# Reviewing a minibinder against a Sorangium cellulosum DUF6968 protein

The binder covered a surface where helices lie beside strands on its target, a DUF6968 domain-containing protein from Sorangium cellulosum. The helices offered methionine, isoleucine and leucine side chains, while the strands offered more polar groups. The 74-residue minibinder met this surface mainly with its first and fourth helices.

Target sequence: MHLPIAERELTLKRPDGTEQAIRVLLWKPEFRHERGWEVDFEIRGPGGEVTRSHGSGLDAFQALYGALHMIPILMDGLSALGQVSAHEDDWHWFPAIPQLTKPTPGKPHSE

Starting binder sequence: DARMSFMRAAARFIRDFREKIESGELTTEEEVREFFEEFLRENPGLVENPRLRKSLKRLLDLMIFELDVAKARQ

In silico complex, binder last:
Amino acid sequence: MHLPIAERELTLKRPDGTEQAIRVLLWKPEFRHERGWEVDFEIRGPGGEVTRSHGSGLDAFQALYGALHMIPILMDGLSALGQVSAHEDDWHWFPAIPQLTKPTPGKPHSE
Amino acid sequence: DARMSFMRAAARFIRDFREKIESGELTTEEEVREFFEEFLRENPGLVENPRLRKSLKRLLDLMIFELDVAKARQ
């Protein structure tokens, strides 16, 4: 019923040169009775395979962060099959770490 | 393909985890860690794959976060 609020098209390039489309869809945060805030997402893999899950949180921001963190975890199974990338890049552009390393006083950040 | 099955296995595992949180079968961090370790024992190929190590650690971190959310709602 609801339209997704975001989507991303990705390509899985296998070692044999085959390319397969992957789509990730994300829906708006919803408050659900007795479960709290949830953000639904889908990962549509090759061959029409669909994996559905959600992020959870005490507010909409936490649920969004949870979903954005869960997506790359699940997609790492696909990354084991080949390179999963956003368009012309060599990575999927989803957040990899939910917490940034705190800066050391007086020093610039390093990788 | 065995690597395609990781995403399906992880999604099924997360669904089972969430059901156990909702039912009260899992209520402590130690219980969640034990449940996660059982998943690893049932899927030894995952533990042996160094490319999945970061994702498995992140999955456990997310499970503990979801436990904390569920406890905060009680």

Every structure and outcome here was predicted computationally, and none was tested by experiment. Each design was made from, and compared with, the best one so far, called the incumbent.

## Asparagine in place of Arg18

Arg18, in the binder's first helix, lay against target His54 and hydrogen-bonded to its backbone and to target Ser53. The asparagine variant looked like a worse binder in the prediction and was dropped. It could not be placed reliably on the target; the shorter side chain may have failed to reach the strand.

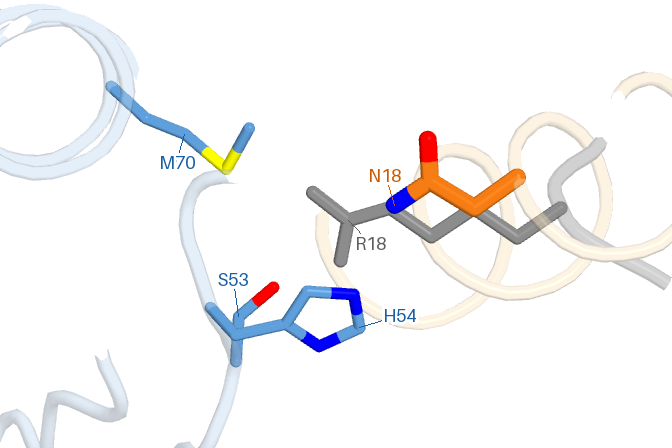
Asparagine (orange) in place of Arg18 (gray), with target Ser53, His54 and Met70 in blue. Dashes in these pictures mark polar contacts in a single prediction; the discussion ignores those that don't recur across predictions.

## Glutamine in place of Arg73

Near the end of the binder's fourth helix, Arg73 touched target Arg35 and hydrogen-bonded to its backbone. With glutamine, the predicted strength of binding persisted, and the incumbent stayed. Gln73 rested on target Leu58 instead, suggesting that the hydrogen bond was dispensable.

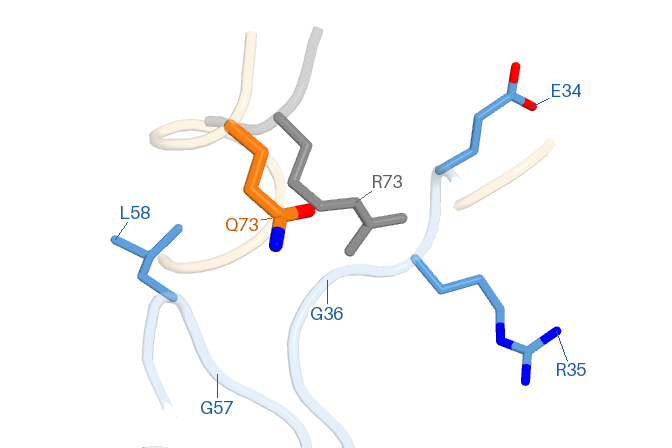
Glutamine in place of Arg73, with target Arg35 and Leu58.

## Phenylalanine in place of Met7, tyrosine in place of Arg18

In the first helix, binder Met7 nestled among target Ile43, Thr51, Leu74 and Leu78, while Arg18 bonded to target Ser53 and His54. Modelled binding deteriorated, and both replacements were discarded. No dependable bound arrangement emerged. Either rigid ring might have fitted poorly where a flexible chain had been.

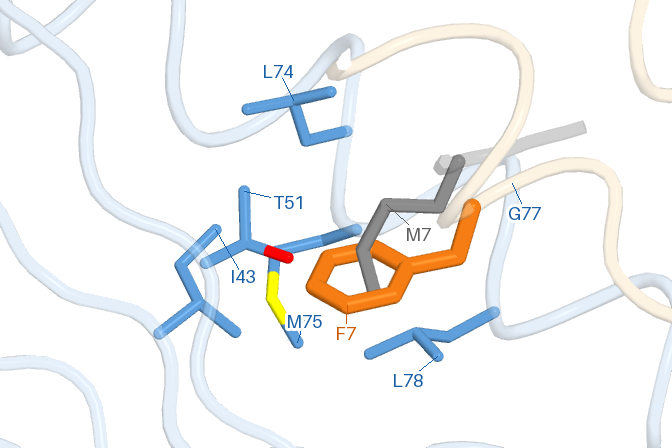
Phenylalanine in place of Met7, with target Ile43, Thr51, Leu74 and Leu78.

## Glutamine in place of Asp1, tyrosine in place of Arg73

The binder's terminal Asp1 grazed target Arg14, and its Arg73 held the backbone of target Arg35. Predicted affinity was maintained, and neither replacement was kept. Gln1 brushed target Leu81. Tyr73 spread over target Phe31, Glu34, Arg35, Gly36 and Leu58, hydrogen-bonding to the backbone of that leucine, which binder Ala72 no longer touched. The broader footprint brought no evident advantage.

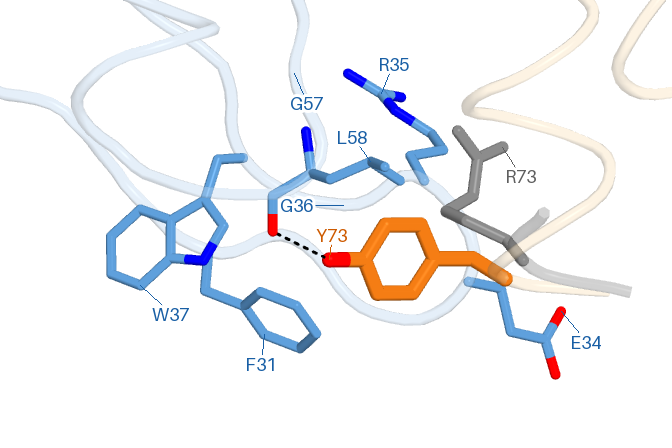
Tyrosine in place of Arg73, with target Phe31, Glu34, Arg35 and Leu58.

## Arginine in place of Phe65

Binder Phe65, in the fourth helix, leaned on target Gln62. The computed call for arginine was that binding was up, and this design became the incumbent. Arg65 lay against target Tyr65. A long chain with a charged, hydrogen-bonding tip plausibly suited these partly polar surroundings better than a phenyl ring.

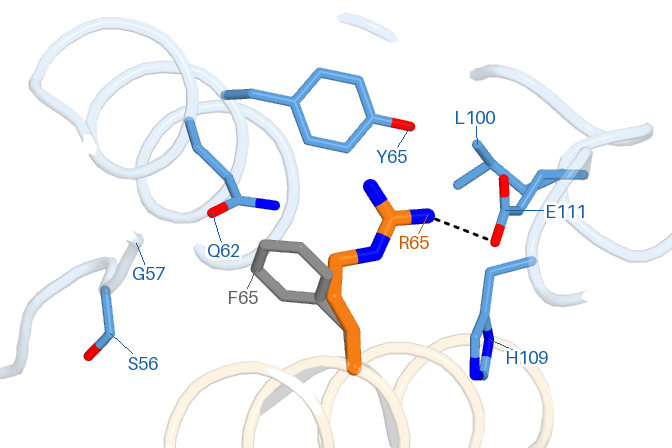
Arginine in place of Phe65, with target Ser56, Gln62, Tyr65 and Leu100.

## Alanine in place of Ser55

Binder Ser55, in the fourth helix, touched target Ile73 and hydrogen-bonded to target Asp76. Alanine was expected to leave the binder about equally potent, and serine stayed. Ala55 still touched Asp76, although binder Arg51 and Leu52 lost their packing against target Ser79 and Asp76, respectively. The hydroxyl apparently added little.

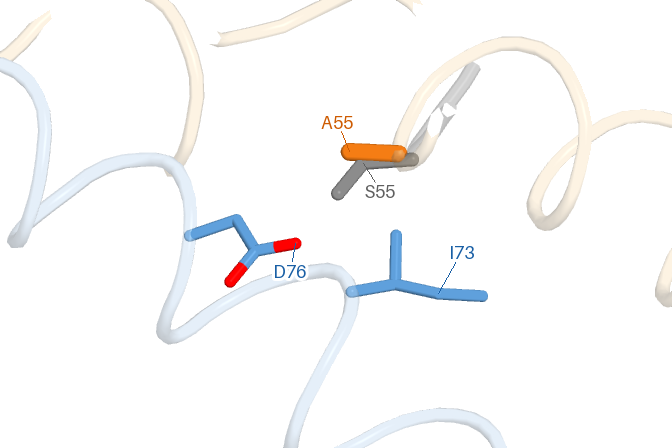
Alanine in place of Ser55, with target Ile73 and Asp76.

## Aspartate in place of Lys57, leucine in place of Arg58

In the fourth helix, binder Lys57 had no lasting target contact, while Arg58 rested on target Ile73. As modelled, the variant looked neither better nor worse than the incumbent and was set aside. Asp57 stayed off the target, and binder Leu58 met target Ile73 and Ile97. Neither positive charge seemed essential.

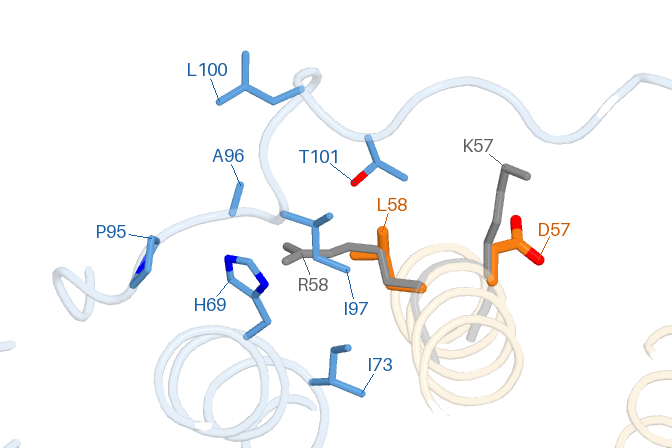
Aspartate in place of Lys57 and leucine in place of Arg58, with target His69, Ile73 and Ile97.

## Serine in place of Arg18, tryptophan in place of Leu59

Binder Arg18 bonded to target Ser53 and His54, and Leu59, in the fourth helix, touched target Met70 and Ile73. The predicted strength of binding shrank, and the pair was dropped. Ser18 only grazed His54, while Trp59 kept leucine's partners; binder Arg51 let go of target Ser79. The lost strand hydrogen bonds were a likely cause, though tryptophan's bulk may have contributed.

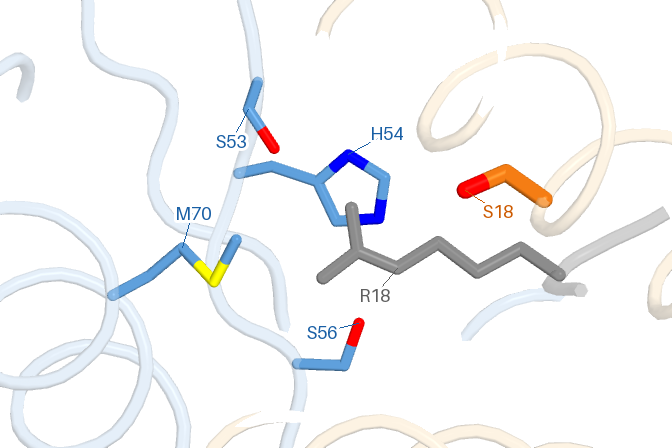
Serine in place of Arg18, with target Ser53 and His54.

## Arginine in place of Glu34

Glu34, in the binder's second helix, made no persistent contact with the target. With arginine, computed binding was essentially unchanged, and the incumbent stood. Arg34 found no partner either, so the charge reversal was probably too remote to matter.

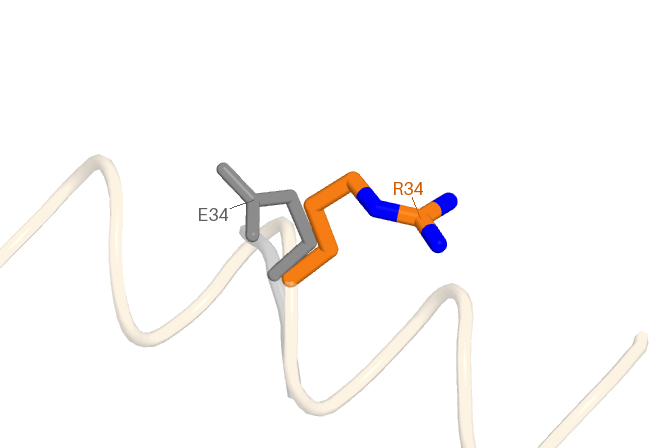
Arginine in place of Glu34, with no target residue near enough to draw.

## Leucine in place of Met4

Met4, in the binder's opening loop, touched target Pro46, Glu49 and Leu78. The leucine variant's predicted affinity held steady, and methionine remained. Leu4 met target Pro46 and Leu81, and binder Phe6 reached target Asp76, apparently an even exchange of peripheral contacts.

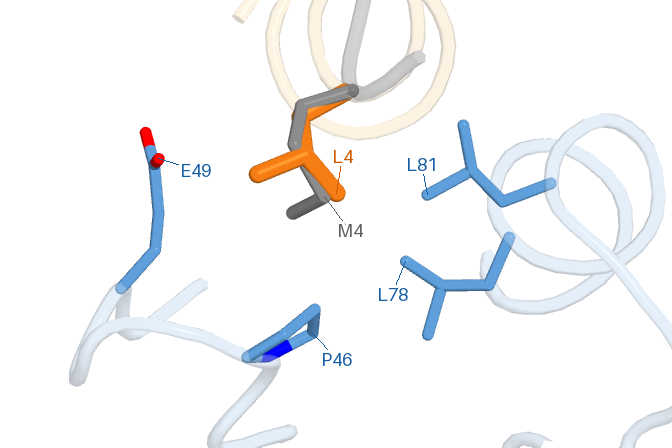
Leucine in place of Met4, with target Pro46, Glu49, Leu78 and Leu81.

## Proline in place of Arg58

Binder Arg58 lay against target Ile73. With proline, the prediction was that binding went up, and the replacement was carried forward. Pro58 kept that contact, while binder Leu52 lost target Asp76, so the contacts did not explain the gain. Proline often disrupts helices, but here its restricted backbone may have favored a useful local shape, which leucine would not have imposed.

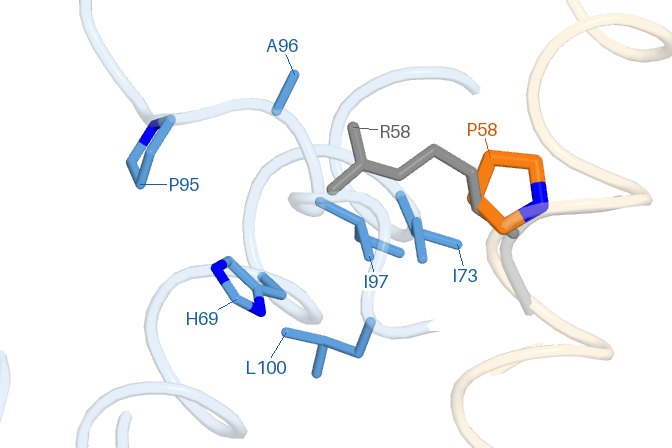
Proline in place of Arg58, with target His69, Ile73 and Ala96.

## Phenylalanine in place of Arg65

In the new incumbent, binder Arg65 rested on target Leu100. Restoring phenylalanine was predicted to render the binder less potent, so arginine stayed. Phe65 touched both target Gln62 and Leu100, suggesting that extra packing could not make up for arginine's polar tip.

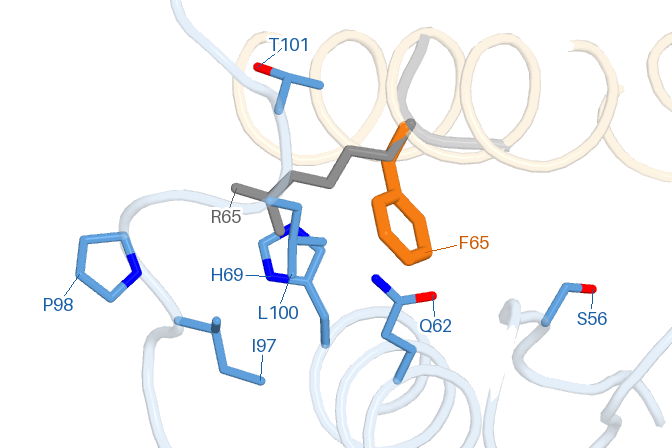
Phenylalanine in place of Arg65, with target Gln62 and Leu100.

## Isoleucine in place of Leu59, lysine in place of Arg65

Binder Leu59 touched target Ile73, and Arg65 touched target Leu100. The modelled variant looked like a worse binder and was discarded. Ile59 retained Ile73, while Lys65 met target Gln62 and hydrogen-bonded to the backbone of target Ser56. Binder Leu62 lost target His69. Positive charge alone may have been insufficient, but isoleucine's different branching could equally have been responsible.

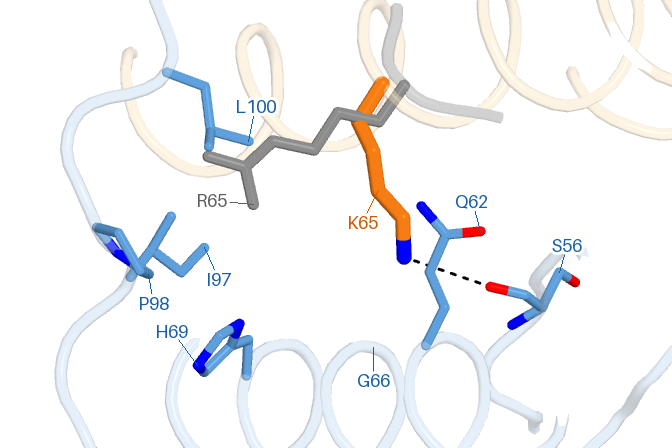
Lysine in place of Arg65, with target Ser56, Gln62 and His69.

## Tryptophan in place of Arg65

Binder Arg65 again started against target Leu100. With tryptophan, the computed strength of binding fell, and the incumbent stood. Trp65 covered target Gln62, Tyr65, Gly66 and Leu100, and binder Asp61 also reached Leu100. Like phenylalanine, this ring seemed a poor substitute for a flexible, charged side chain, despite touching more.

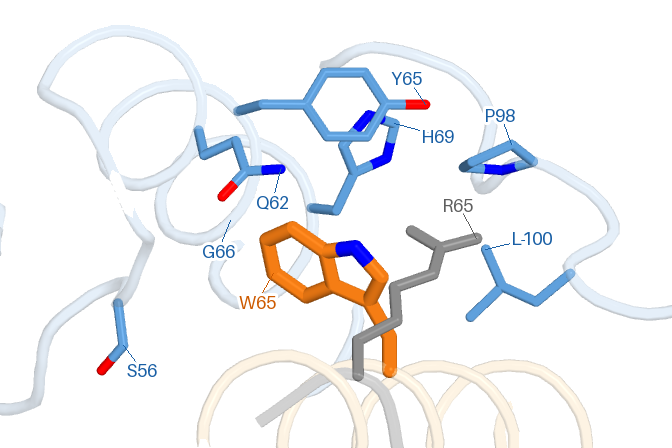
Tryptophan in place of Arg65, with target Gln62, Tyr65, Gly66 and Leu100.

## Isoleucine in place of Val69

Binder Val69, late in the fourth helix, sat on target Gly57 and Leu58. Binding was predicted to improve with isoleucine, which joined the incumbent. Ile69 kept those partners and added target Gln62; its extra carbon probably filled space that valine had left open.

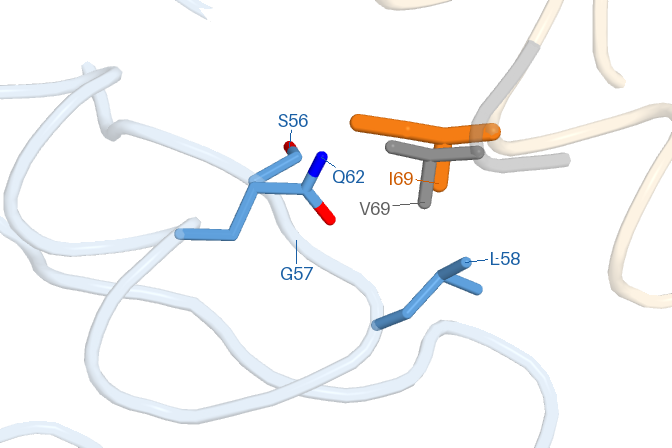
Isoleucine in place of Val69, with target Gly57, Leu58 and Gln62.

## Valine in place of Ala11, alanine in place of Ser55

Binder Ala11, in the first helix, only skimmed target Thr51 and Leu74, while Ser55 hydrogen-bonded to target Asp76. Predicted affinity increased, and both replacements were kept. Val11 settled against Thr51 and Leu74, whereas Ala55 just brushed target Ile73 and Asp76. Binder Arg51 gained target Ala80, and the Pro58 backbone hydrogen-bonded to target His69. Valine's fuller packing was the likelier cause, since alanine alone had been neutral, albeit in an earlier incumbent; valine was never tried alone.

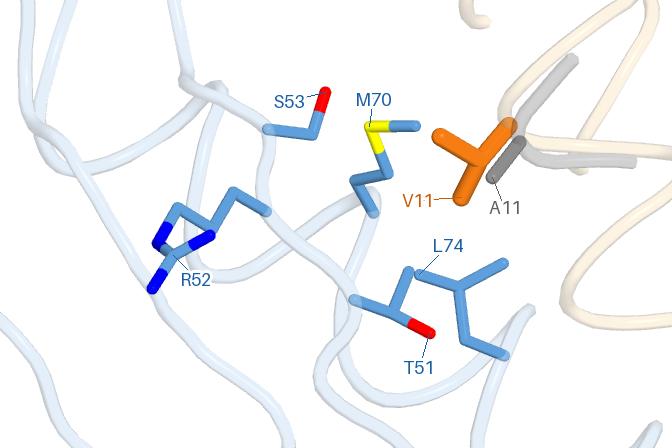
Valine in place of Ala11, with target Thr51, Ser53 and Leu74.

## Leucine in place of Met4, revisited

By now, binder Met4 had no stable contact with the target. The computed call for leucine was that binding was flat, and it was not adopted. Leu4 was likewise unengaged, consistent with a minor role for this loop position.

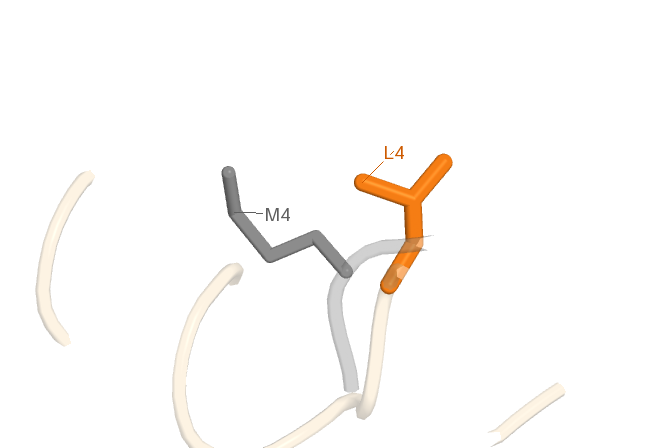
Leucine in place of Met4, with no target residue within drawing range.

## Isoleucine in place of Ala9, valine in place of Ala10

In the first helix, binder Ala9 had no regular target partner, and Ala10 grazed target Leu74. Together the replacements were predicted to make the binder more potent, and both were carried forward. Val10 pressed against Leu74, as did binder Phe6; Val11 gained target Ser53, and Ala55 gained target Asp76. Ile9 stayed off the interface. Closer packing around Leu74 was a plausible reason, though an indirect contribution from Ile9 could not be excluded.

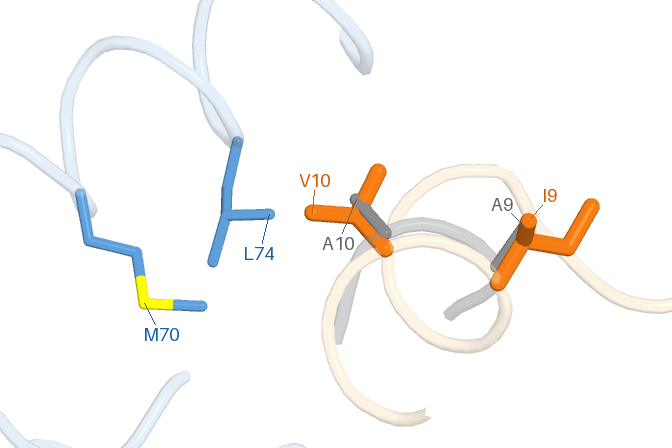
Isoleucine in place of Ala9 and valine in place of Ala10, with target Met70 and Leu74.

## Glycine in place of Arg3

Binder Arg3, in the opening loop, had initially touched target Leu81 but no longer held any contact. The glycine variant looked neither better nor worse in the prediction, and arginine stayed. Gly3 was also free of the target, suggesting that this side chain was expendable.

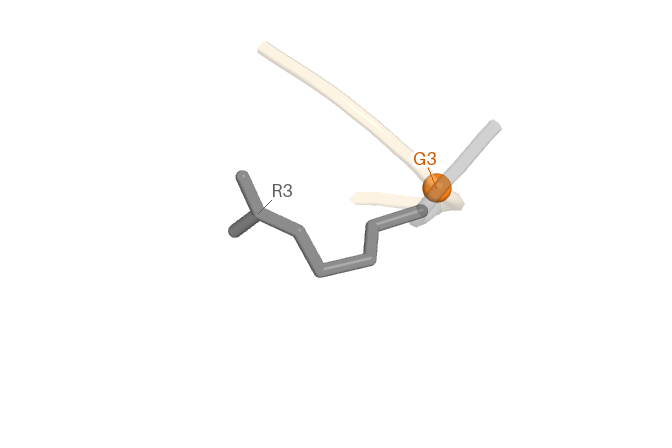
Glycine in place of Arg3, with no target residue close enough to show.

## The resulting binder and the target's preferences

The best design was the one that added Ile9 and Val10 to the inherited Val11, Ala55, Pro58, Arg65 and Ile69. It was predicted to bind far better than the starting binder, with a confidently modelled interface.

Final binder sequence: DARMSFMRIVVRFIRDFREKIESGELTTEEEVREFFEEFLRENPGLVENPRLRKALKPLLDLMIRELDIAKARQ

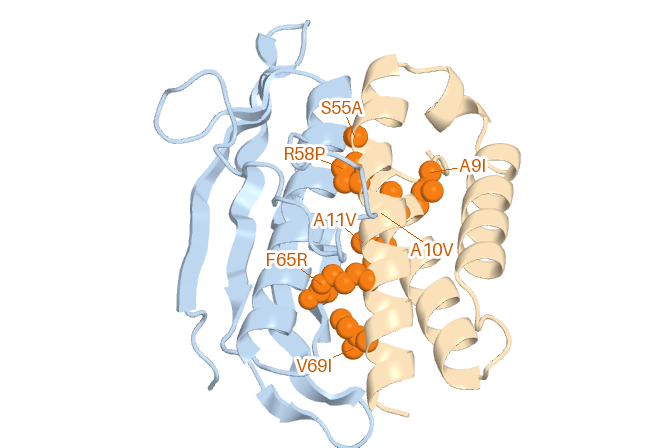
The final complex, with the target pale blue, the binder pale orange and the replaced side chains as orange spheres.

The predictions favored hydrophobic coverage of target Met70, Ile73, Leu74 and Leu78. Binder Phe6, Met7, Val10, Val11 and Ile14 supplied it from the first helix, and Pro58, Leu59 and Leu62 from the fourth. Modest aliphatic enlargement featured in improved designs, both around target Leu74 and at binder position 69, beside target Leu58.

At the polar margins, the predictions favored arginine at binder positions 18 and 65. Arg18 hydrogen-bonded to target Ser53 and His54, and in the final model Arg65 bonded to the backbones of target Ser56 and Gln62. Binder Arg8 formed a salt bridge with target Glu49, though it was never varied.

Replacements at binder positions 1, 3, 4, 34, 57 and 73 made little predicted difference. The clearest thing to avoid was an aromatic ring at position 65, followed by any loss of Arg18. Phenylalanine at 7, tryptophan or isoleucine at 59 and lysine at 65 also warranted caution, though each appeared only in a paired replacement. Overall, the models favored snug aliphatic packing bordered by long arginines over larger rings that merely touched more of the target.